The starting design is a 72-residue minibinder with four helices and a short strand, modelled against a B3 domain-containing protein from the orchid family.

Target sequence: MPEWVAKLTVDKGATLVWKVMEKEIYASDVSDQQNRFLIKKQIAEDRIRPAMTGDEIAAANLMSSGDFTTSKRRRLSGGEGEIGERKEGREHGGLPMMVYTRYGWGCLLYLTRWDASKASVLKGGNYREFHRRSFLAAGDVVEMWAFRDGHGKLCFIIGNKIDLEISL

Starting binder: MTLEELLEGMSPEAQEATREAFAEAVRATGKTTLSKDTVFLFLLERLAGAPEELADRIQREYWDAVREAARR

A model of the two together, with the target as the first chain:
Amino acid sequence: MPEWVAKLTVDKGATLVWKVMEKEIYASDVSDQQNRFLIKKQIAEDRIRPAMTGDEIAAANLMSSGDFTTSKRRRLSGGEGEIGERKEGREHGGLPMMVYTRYGWGCLLYLTRWDASKASVLKGGNYREFHRRSFLAAGDVVEMWAFRDGHGKLCFIIGNKIDLEISL
Amino acid sequence: MTLEELLEGMSPEAQEATREAFAEAVRATGKTTLSKDTVFLFLLERLAGAPEELADRIQREYWDAVREAARR
């Protein structure tokens, strides 16, 4: 565990901390037009979903076919419901969570899987500001870590993995 | 890499701010070899009272230098 992860998670009263991924930043992740952070489907399923409650899984649209036991994730009946399904993922907003830069700035973002692309994303009105305050550029390599805060809420930390030491 | 190598491509204002941030980080930690992130945290604190446009430019210059150094 990097020291910057440990310091931030202690400051937030974390009770559970784990590494989600290492990711190269795509041009689309820092596009003001796309306004979202992409998470590969397999990463969300393998490294995020197993640590989520059932309600969190439903809110993030991460239910599998075998997990459909309740109607928390609604699908409109009829053909128009299929088009609305993608908008419903957007309408339900995804799972709200605090997401932090390695420098301690945090904002509310939303984790959801988009049905059309099957990718998972962090999105929301704050995402443009988040990537700006993270000082990310396309081609940077980041680590993403997850934790439960002192209130049991799921949070993420995203930080640049450039290993550079500076000496006198 | 050395601090002077990192500073080579920066404007005089960015060099001065980064040198001062490095010196403050040395005083606070007792270390003379620091991660780019430790230096950046002290740079952020130093720039908190600066005009936003100047702070943004200096921060961009710092990260551009860091990325260039990391490619070596």

All structures and outcomes here come from computation, not from measurement. Target residues discussed are all numbered above 100, so lower numbers belong to the binder.

The binder's N-terminus and the stretch from T32 to K36 form backbone hydrogen bonds with the target's C-terminal segment, L164 to L168, while L3, L6 and F22 gather around target I166. Binder F40 and W63 cover the target's aromatic Y103 and F135. Salt bridges join binder D37 to target R102 and binder R67 to target D140. This design begins as the current lead, and each variant is made from and compared with the lead of the moment.

Binder T2, in the opening loop, grazes the target's last residues. R67, in helix 4, pairs with D140 and hydrogen-bonds to the F135 backbone. Is T2D+R67L affinity-enhancing, affinity-reducing or affinity-neutral?

Prediction: Affinity-reducing. D2 stays peripheral, and L67 rests against D140 without either polar bond. Losing those bonds is the likely cost, although the edits are not separated.

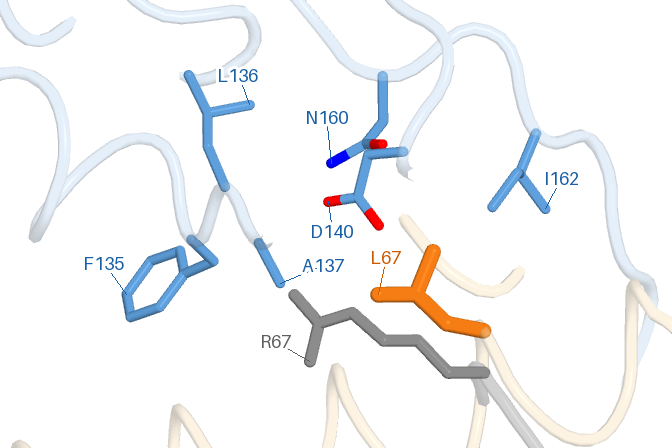
R67L near target F135, D140 and I162, with the old side chain gray, the new one orange and target residues blue. Throughout, dashed lines are the polar contacts of just the one model drawn; the text goes by what most predictions agree on, which may be fewer bonds.

F22, in helix 2, lies against target I166, S167 and L168, while R67 holds F135 and D140. True or false: F22I+R67W makes a weaker binder?

Prediction: True, it is expected to be much weaker. The complex cannot be placed with confidence, so there are no new contacts to interpret, and this pair alone cannot show which edit is responsible.

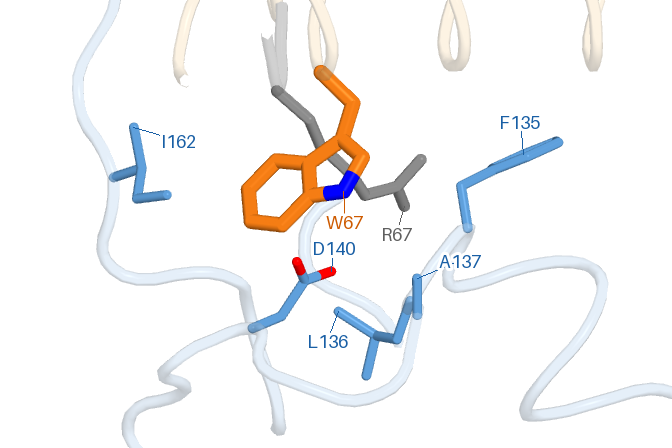
R67W with target F135, D140 and I162.

A70, in helix 4, only brushes target I162. Does A70W rate as positive, negative or null for affinity?

Prediction: Null, most likely. The tryptophan lies against I162 and D163, but extra contact at this edge appears to add little.

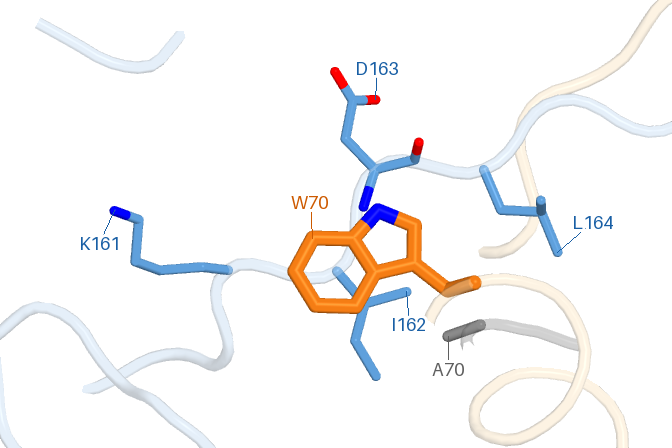
A70W with target K161, I162, D163 and L164.

N-terminal M1 touches target L164 and makes backbone bonds to E165 and S167. F40, in helix 3, covers Y103 and F135. Does M1W+F40I enhance affinity, reduce it or leave it unchanged?

Prediction: Affinity-neutral. W1 keeps L164 and the S167 bond but loses the E165 bond. I40 retains only F135, and A70 settles against I162. Small losses and gains may cancel.

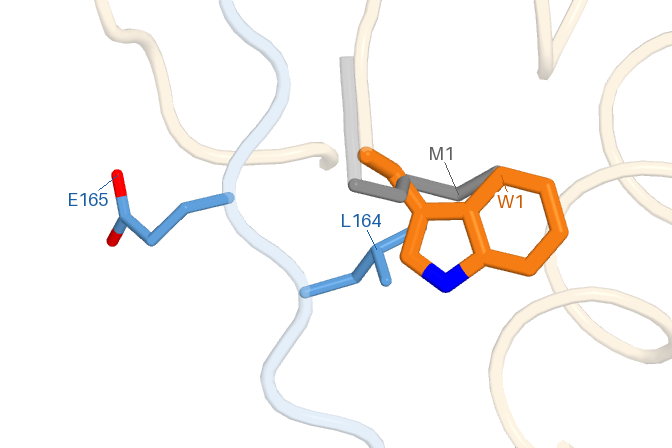
M1W with target L164 and E165.

K36, in helix 3, contacts target I162 and L164 and hydrogen-bonds to both backbones, with its charge near the like charge of R102. F22 covers I166 to L168. True or false: F22Y+K36V weakens binding?

Prediction: False; computed binding barely shifts. Y22 keeps I166 and L168. V36 keeps L164 and trades I162 for I166, while binder T32, T33 and D37 lose hydrogen bonds. Relief of charge repulsion may offset those losses.

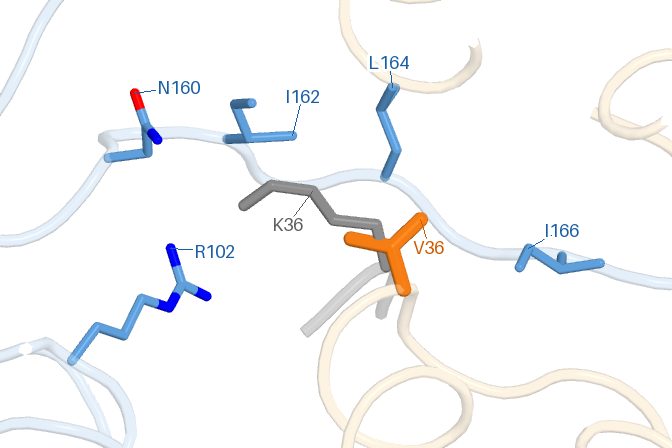
K36V with target R102, I162, L164 and I166.

L34, in the binder's strand, bonds backbone to backbone with target I166. Is L34V positive, negative or null for affinity?

Prediction: Most likely null. Valine keeps that bond, which plausibly depends little on the side chain. T32 and T33 lose hydrogen bonds, while T2, T33 and A70 gain packing.

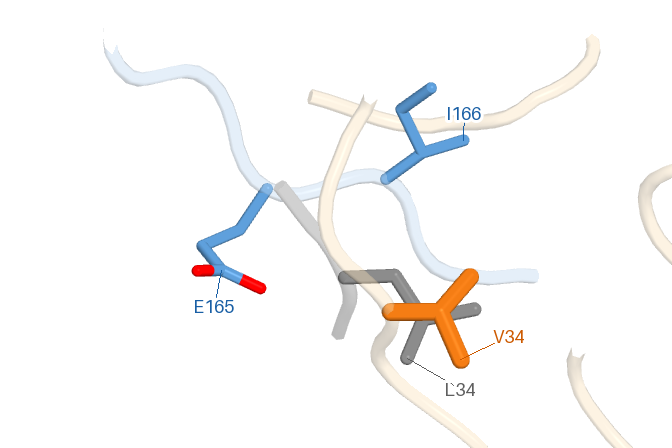
L34V with target E165 and I166.

Loop residue T32 holds target L168 through packing and a backbone bond. V66, in helix 4, meets I162 and L164. Would you categorise T32N+V66L as enhancing, reducing or neutral?

Prediction: Affinity-neutral. Both new residues make only glancing contact. Fresh packing by binder T33, V39 and A70 on the same target segment may compensate.

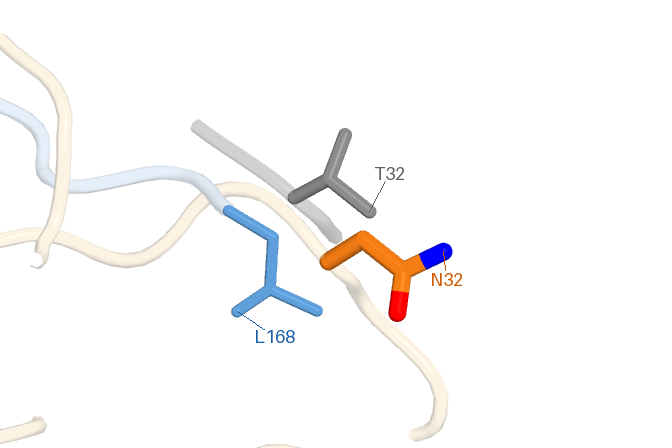
T32N with target L168.

F22 spans target I166 to L168, whereas D56, in helix 4, scarcely reaches R132. True or false: F22I+D56L gives a weaker binder?

Prediction: False; modelled binding hardly moves. I22 keeps only L168, but L56 meets R133 and F135, and binder E52 forms a salt bridge with R133. F22I is thus tolerated in this company, perhaps because the gains balance its loss.

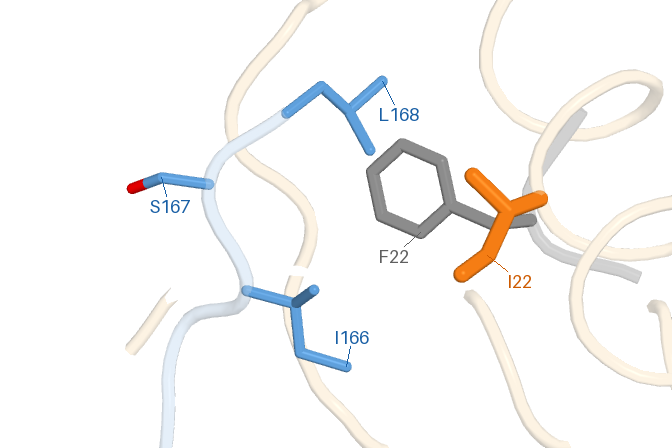
F22I with target I166, S167 and L168.

A69, in helix 4, sits against target L164. How does A69E rate for affinity: positive, negative or null?

Prediction: Null, most likely. Glutamate still contacts L164, presumably through its carbon stem, leaving the charge free to face solvent.

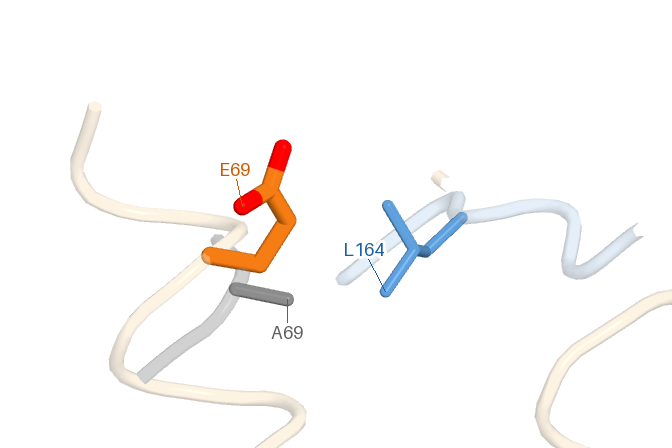
A69E with target L164.

R67 links helix 4 to target D140 and the F135 backbone. Is R67W alone affinity-enhancing, affinity-reducing or affinity-neutral?

Prediction: Strongly affinity-reducing. No reliable bound arrangement emerges, so this edit is enough to account for the result of F22I+R67W. A rigid, neutral indole cannot form the salt bridge and may also fit poorly here.

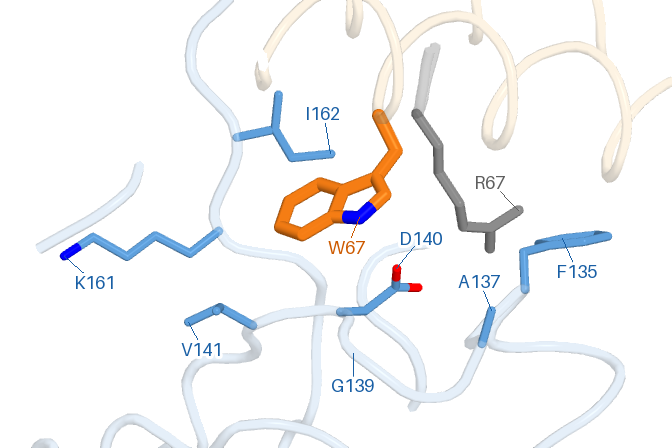
R67W with target F135, A137, D140 and I162.

On helix 4, V66 touches target I162 and L164, and A69 also touches L164. True or false: V66E+A69L weakens binding?

Prediction: True, modelled binding weakens. E66 only skims L164 and I166, and L69 has no lasting contact. A charge facing hydrophobic target residues is a plausible cause, though the leucine may contribute.

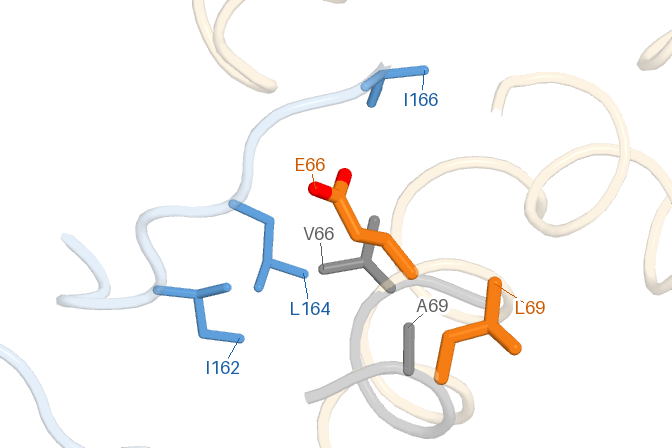
V66E+A69L with target I162, L164 and I166.

L6, in helix 1, touches target I166. Strand residue T33 lies against E165 and hydrogen-bonds to S167. Is L6F+T33L positive, negative or null for affinity?

Prediction: Positive, most likely, and this variant becomes the current lead. F6 reaches L164 as well as I166, while L33 keeps E165 and replaces the S167 bond with packing. The larger ring may cover the hydrophobic segment better, but this pair cannot assign credit.

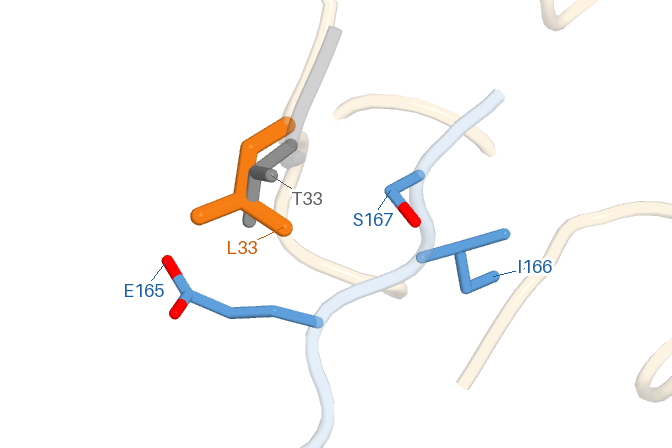
T33L with target E165, I166 and S167.

R60, in helix 4, has no persistent contact with the target. Which category fits R60D: affinity-enhancing, affinity-reducing or affinity-neutral?

Prediction: Affinity-reducing. Aspartate makes no lasting contact either, so the contacts do not explain the result. Reversing the charge might disturb the helix or longer-range electrostatics.

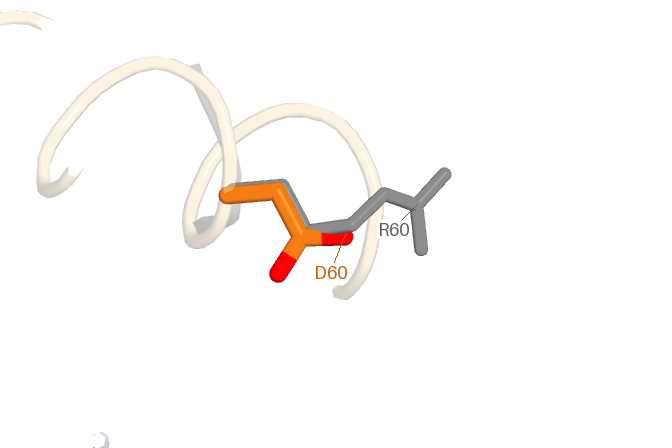
R60D, with no target residue near enough to draw.

R46, in helix 3, also lacks a regular partner on the target. True or false: R46L makes a weaker binder?

Prediction: True, it is expected to be weaker. L46 gains no partner, and binder V66 loses contact with L164. An indirect shift in the helices is possible, but the cause is unclear.

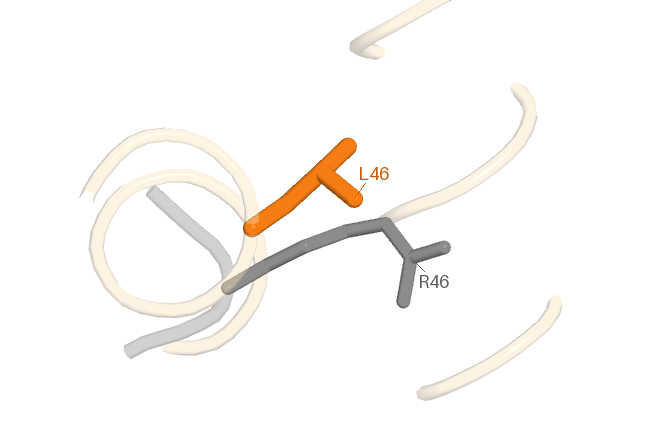
R46L, with no target residue near enough to draw.

In the current lead, K36 lies along target I162 and L164, hydrogen-bonds to them and to N160, and sits near positively charged R102. Does K36M rate as positive, negative or null?

Prediction: Positive for affinity, most likely, and K36M joins L6F+T33L in the current lead. Methionine contacts I162, D163 and L164 and keeps the L164 backbone bond. A70 gains I162, while M1 and F6 slip off L164. The likely benefit is lysine-like reach without the repulsion, whereas the shorter valine gives up I162.

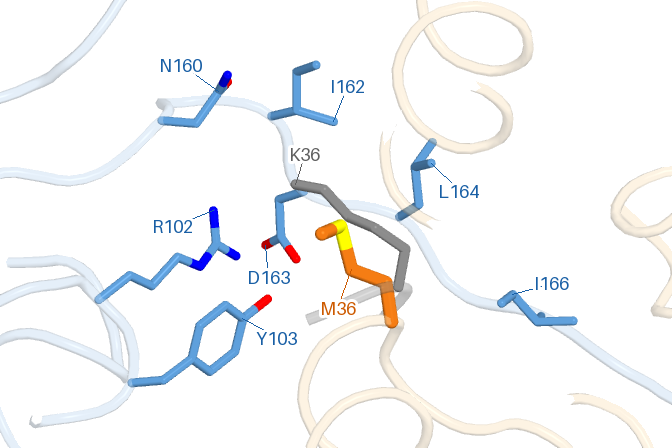
K36M with target R102, I162, D163 and L164.

R67 still bonds to target D140 and the F135 backbone. Should R67A be classed as enhancing, reducing or neutral?

Prediction: Affinity-reducing, by a large margin. Alanine loses both bonds and merely grazes I162, and binder W63 loses contact with N160. Since small, aliphatic and aromatic replacements all appear in poorer variants, arginine's charge and hydrogen bonding probably matter more than size alone.

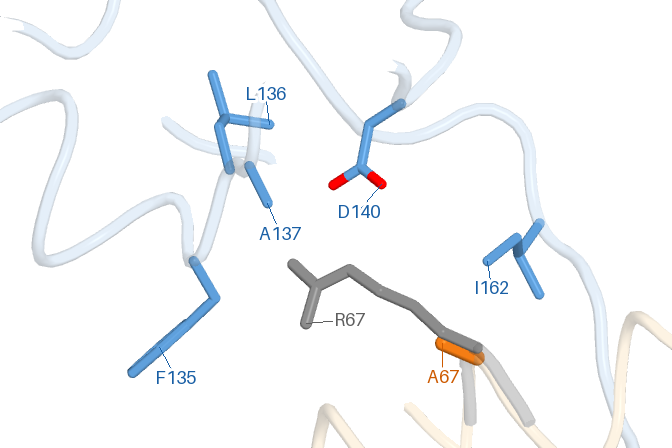
R67A with target F135, D140 and I162.

L33, in the strand, rests against target E165 and S167. True or false: reverting it with L33T weakens binding?

Prediction: False, it is predicted to bind more strongly and becomes the current lead, retaining L6F+K36M. Threonine keeps E165 and restores the S167 hydrogen bond, and it probably suits these polar neighbours better. This suggests that L6F drives the gain of L6F+T33L, although position 36 differs between the two comparisons.

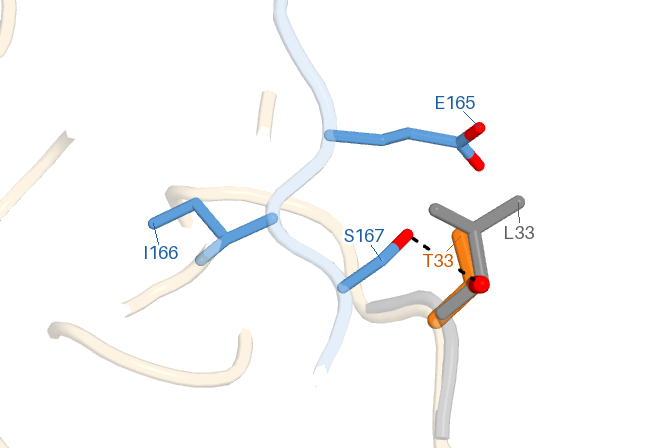
L33T with target E165, I166 and S167.

T2, in the opening loop, lightly brushes target I166 and S167. Is T2F positive, negative or null for affinity?

Prediction: Null, most likely. F2 leans on S167 and M1 regains a backbone bond to E165, but a small polar serine probably offers the ring little to bury.

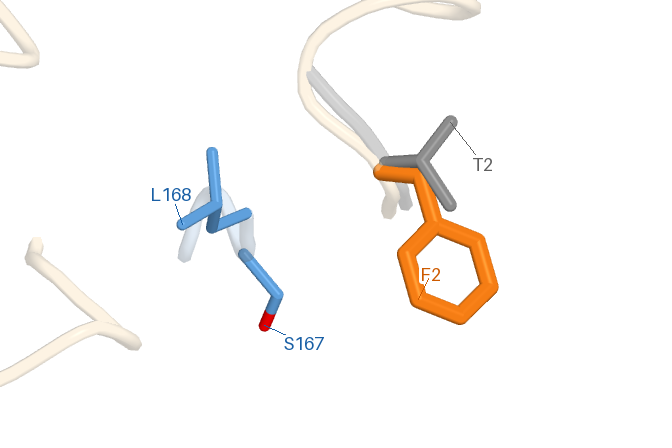
T2F with target S167 and L168.

M36 extends from helix 3 across target I162, D163 and L164. Is M36S affinity-enhancing, affinity-reducing or affinity-neutral?

Prediction: Sharply affinity-reducing. Serine keeps L164 and its backbone bond but loses I162 and D163, and renewed L164 contacts from M1, F6 and V66 do not compensate. Removing lysine's charge is apparently not enough, and nonpolar bulk seems to matter too.

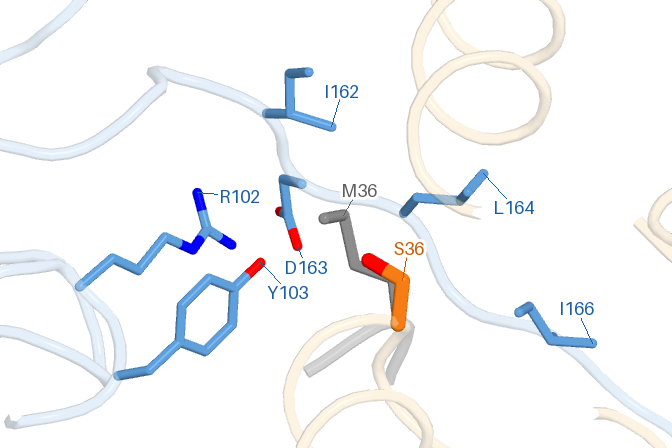
M36S with target R102, I162, D163 and L164.

The best design overall is the starting binder with L6F+K36M. It is predicted to bind far better than the start, with a confidently modelled interface.

Final binder: MTLEEFLEGMSPEAQEATREAFAEAVRATGKTTLSMDTVFLFLLERLAGAPEELADRIQREYWDAVREAARR

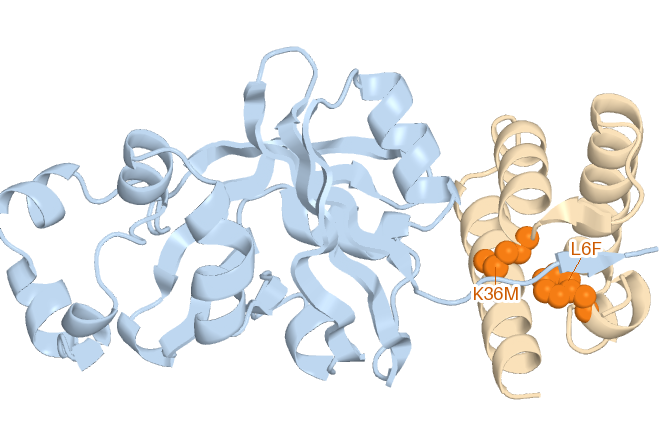
The final complex, with the target pale blue, the binder pale orange and the side chains changed by L6F+K36M as orange spheres.

The predictions favor a binder that pairs its backbone with the target's C-terminal segment and surrounds I166 with hydrophobic side chains, here L3, F6 and F22. Position 33 does better with threonine, which hydrogen-bonds to target S167, than with leucine. Position 36 does best with a long, uncharged, nonpolar side chain lying along I162 to L164. Arginine at 67, bonded to target D140 and the F135 backbone, is the clearest requirement. The final model also keeps F40 and W63 over target Y103 and F135, and D37 against R102, though none of these is tested alone.

The predictions disfavor replacing R67, shrinking position 36 to serine, and the V66E+A69L pair beside target L164. They also argue for keeping binder R46 and R60, despite their lack of direct contact. Adding aromatic bulk at the margins, at binder position 2 or 70, brings more contact but no clear predicted gain.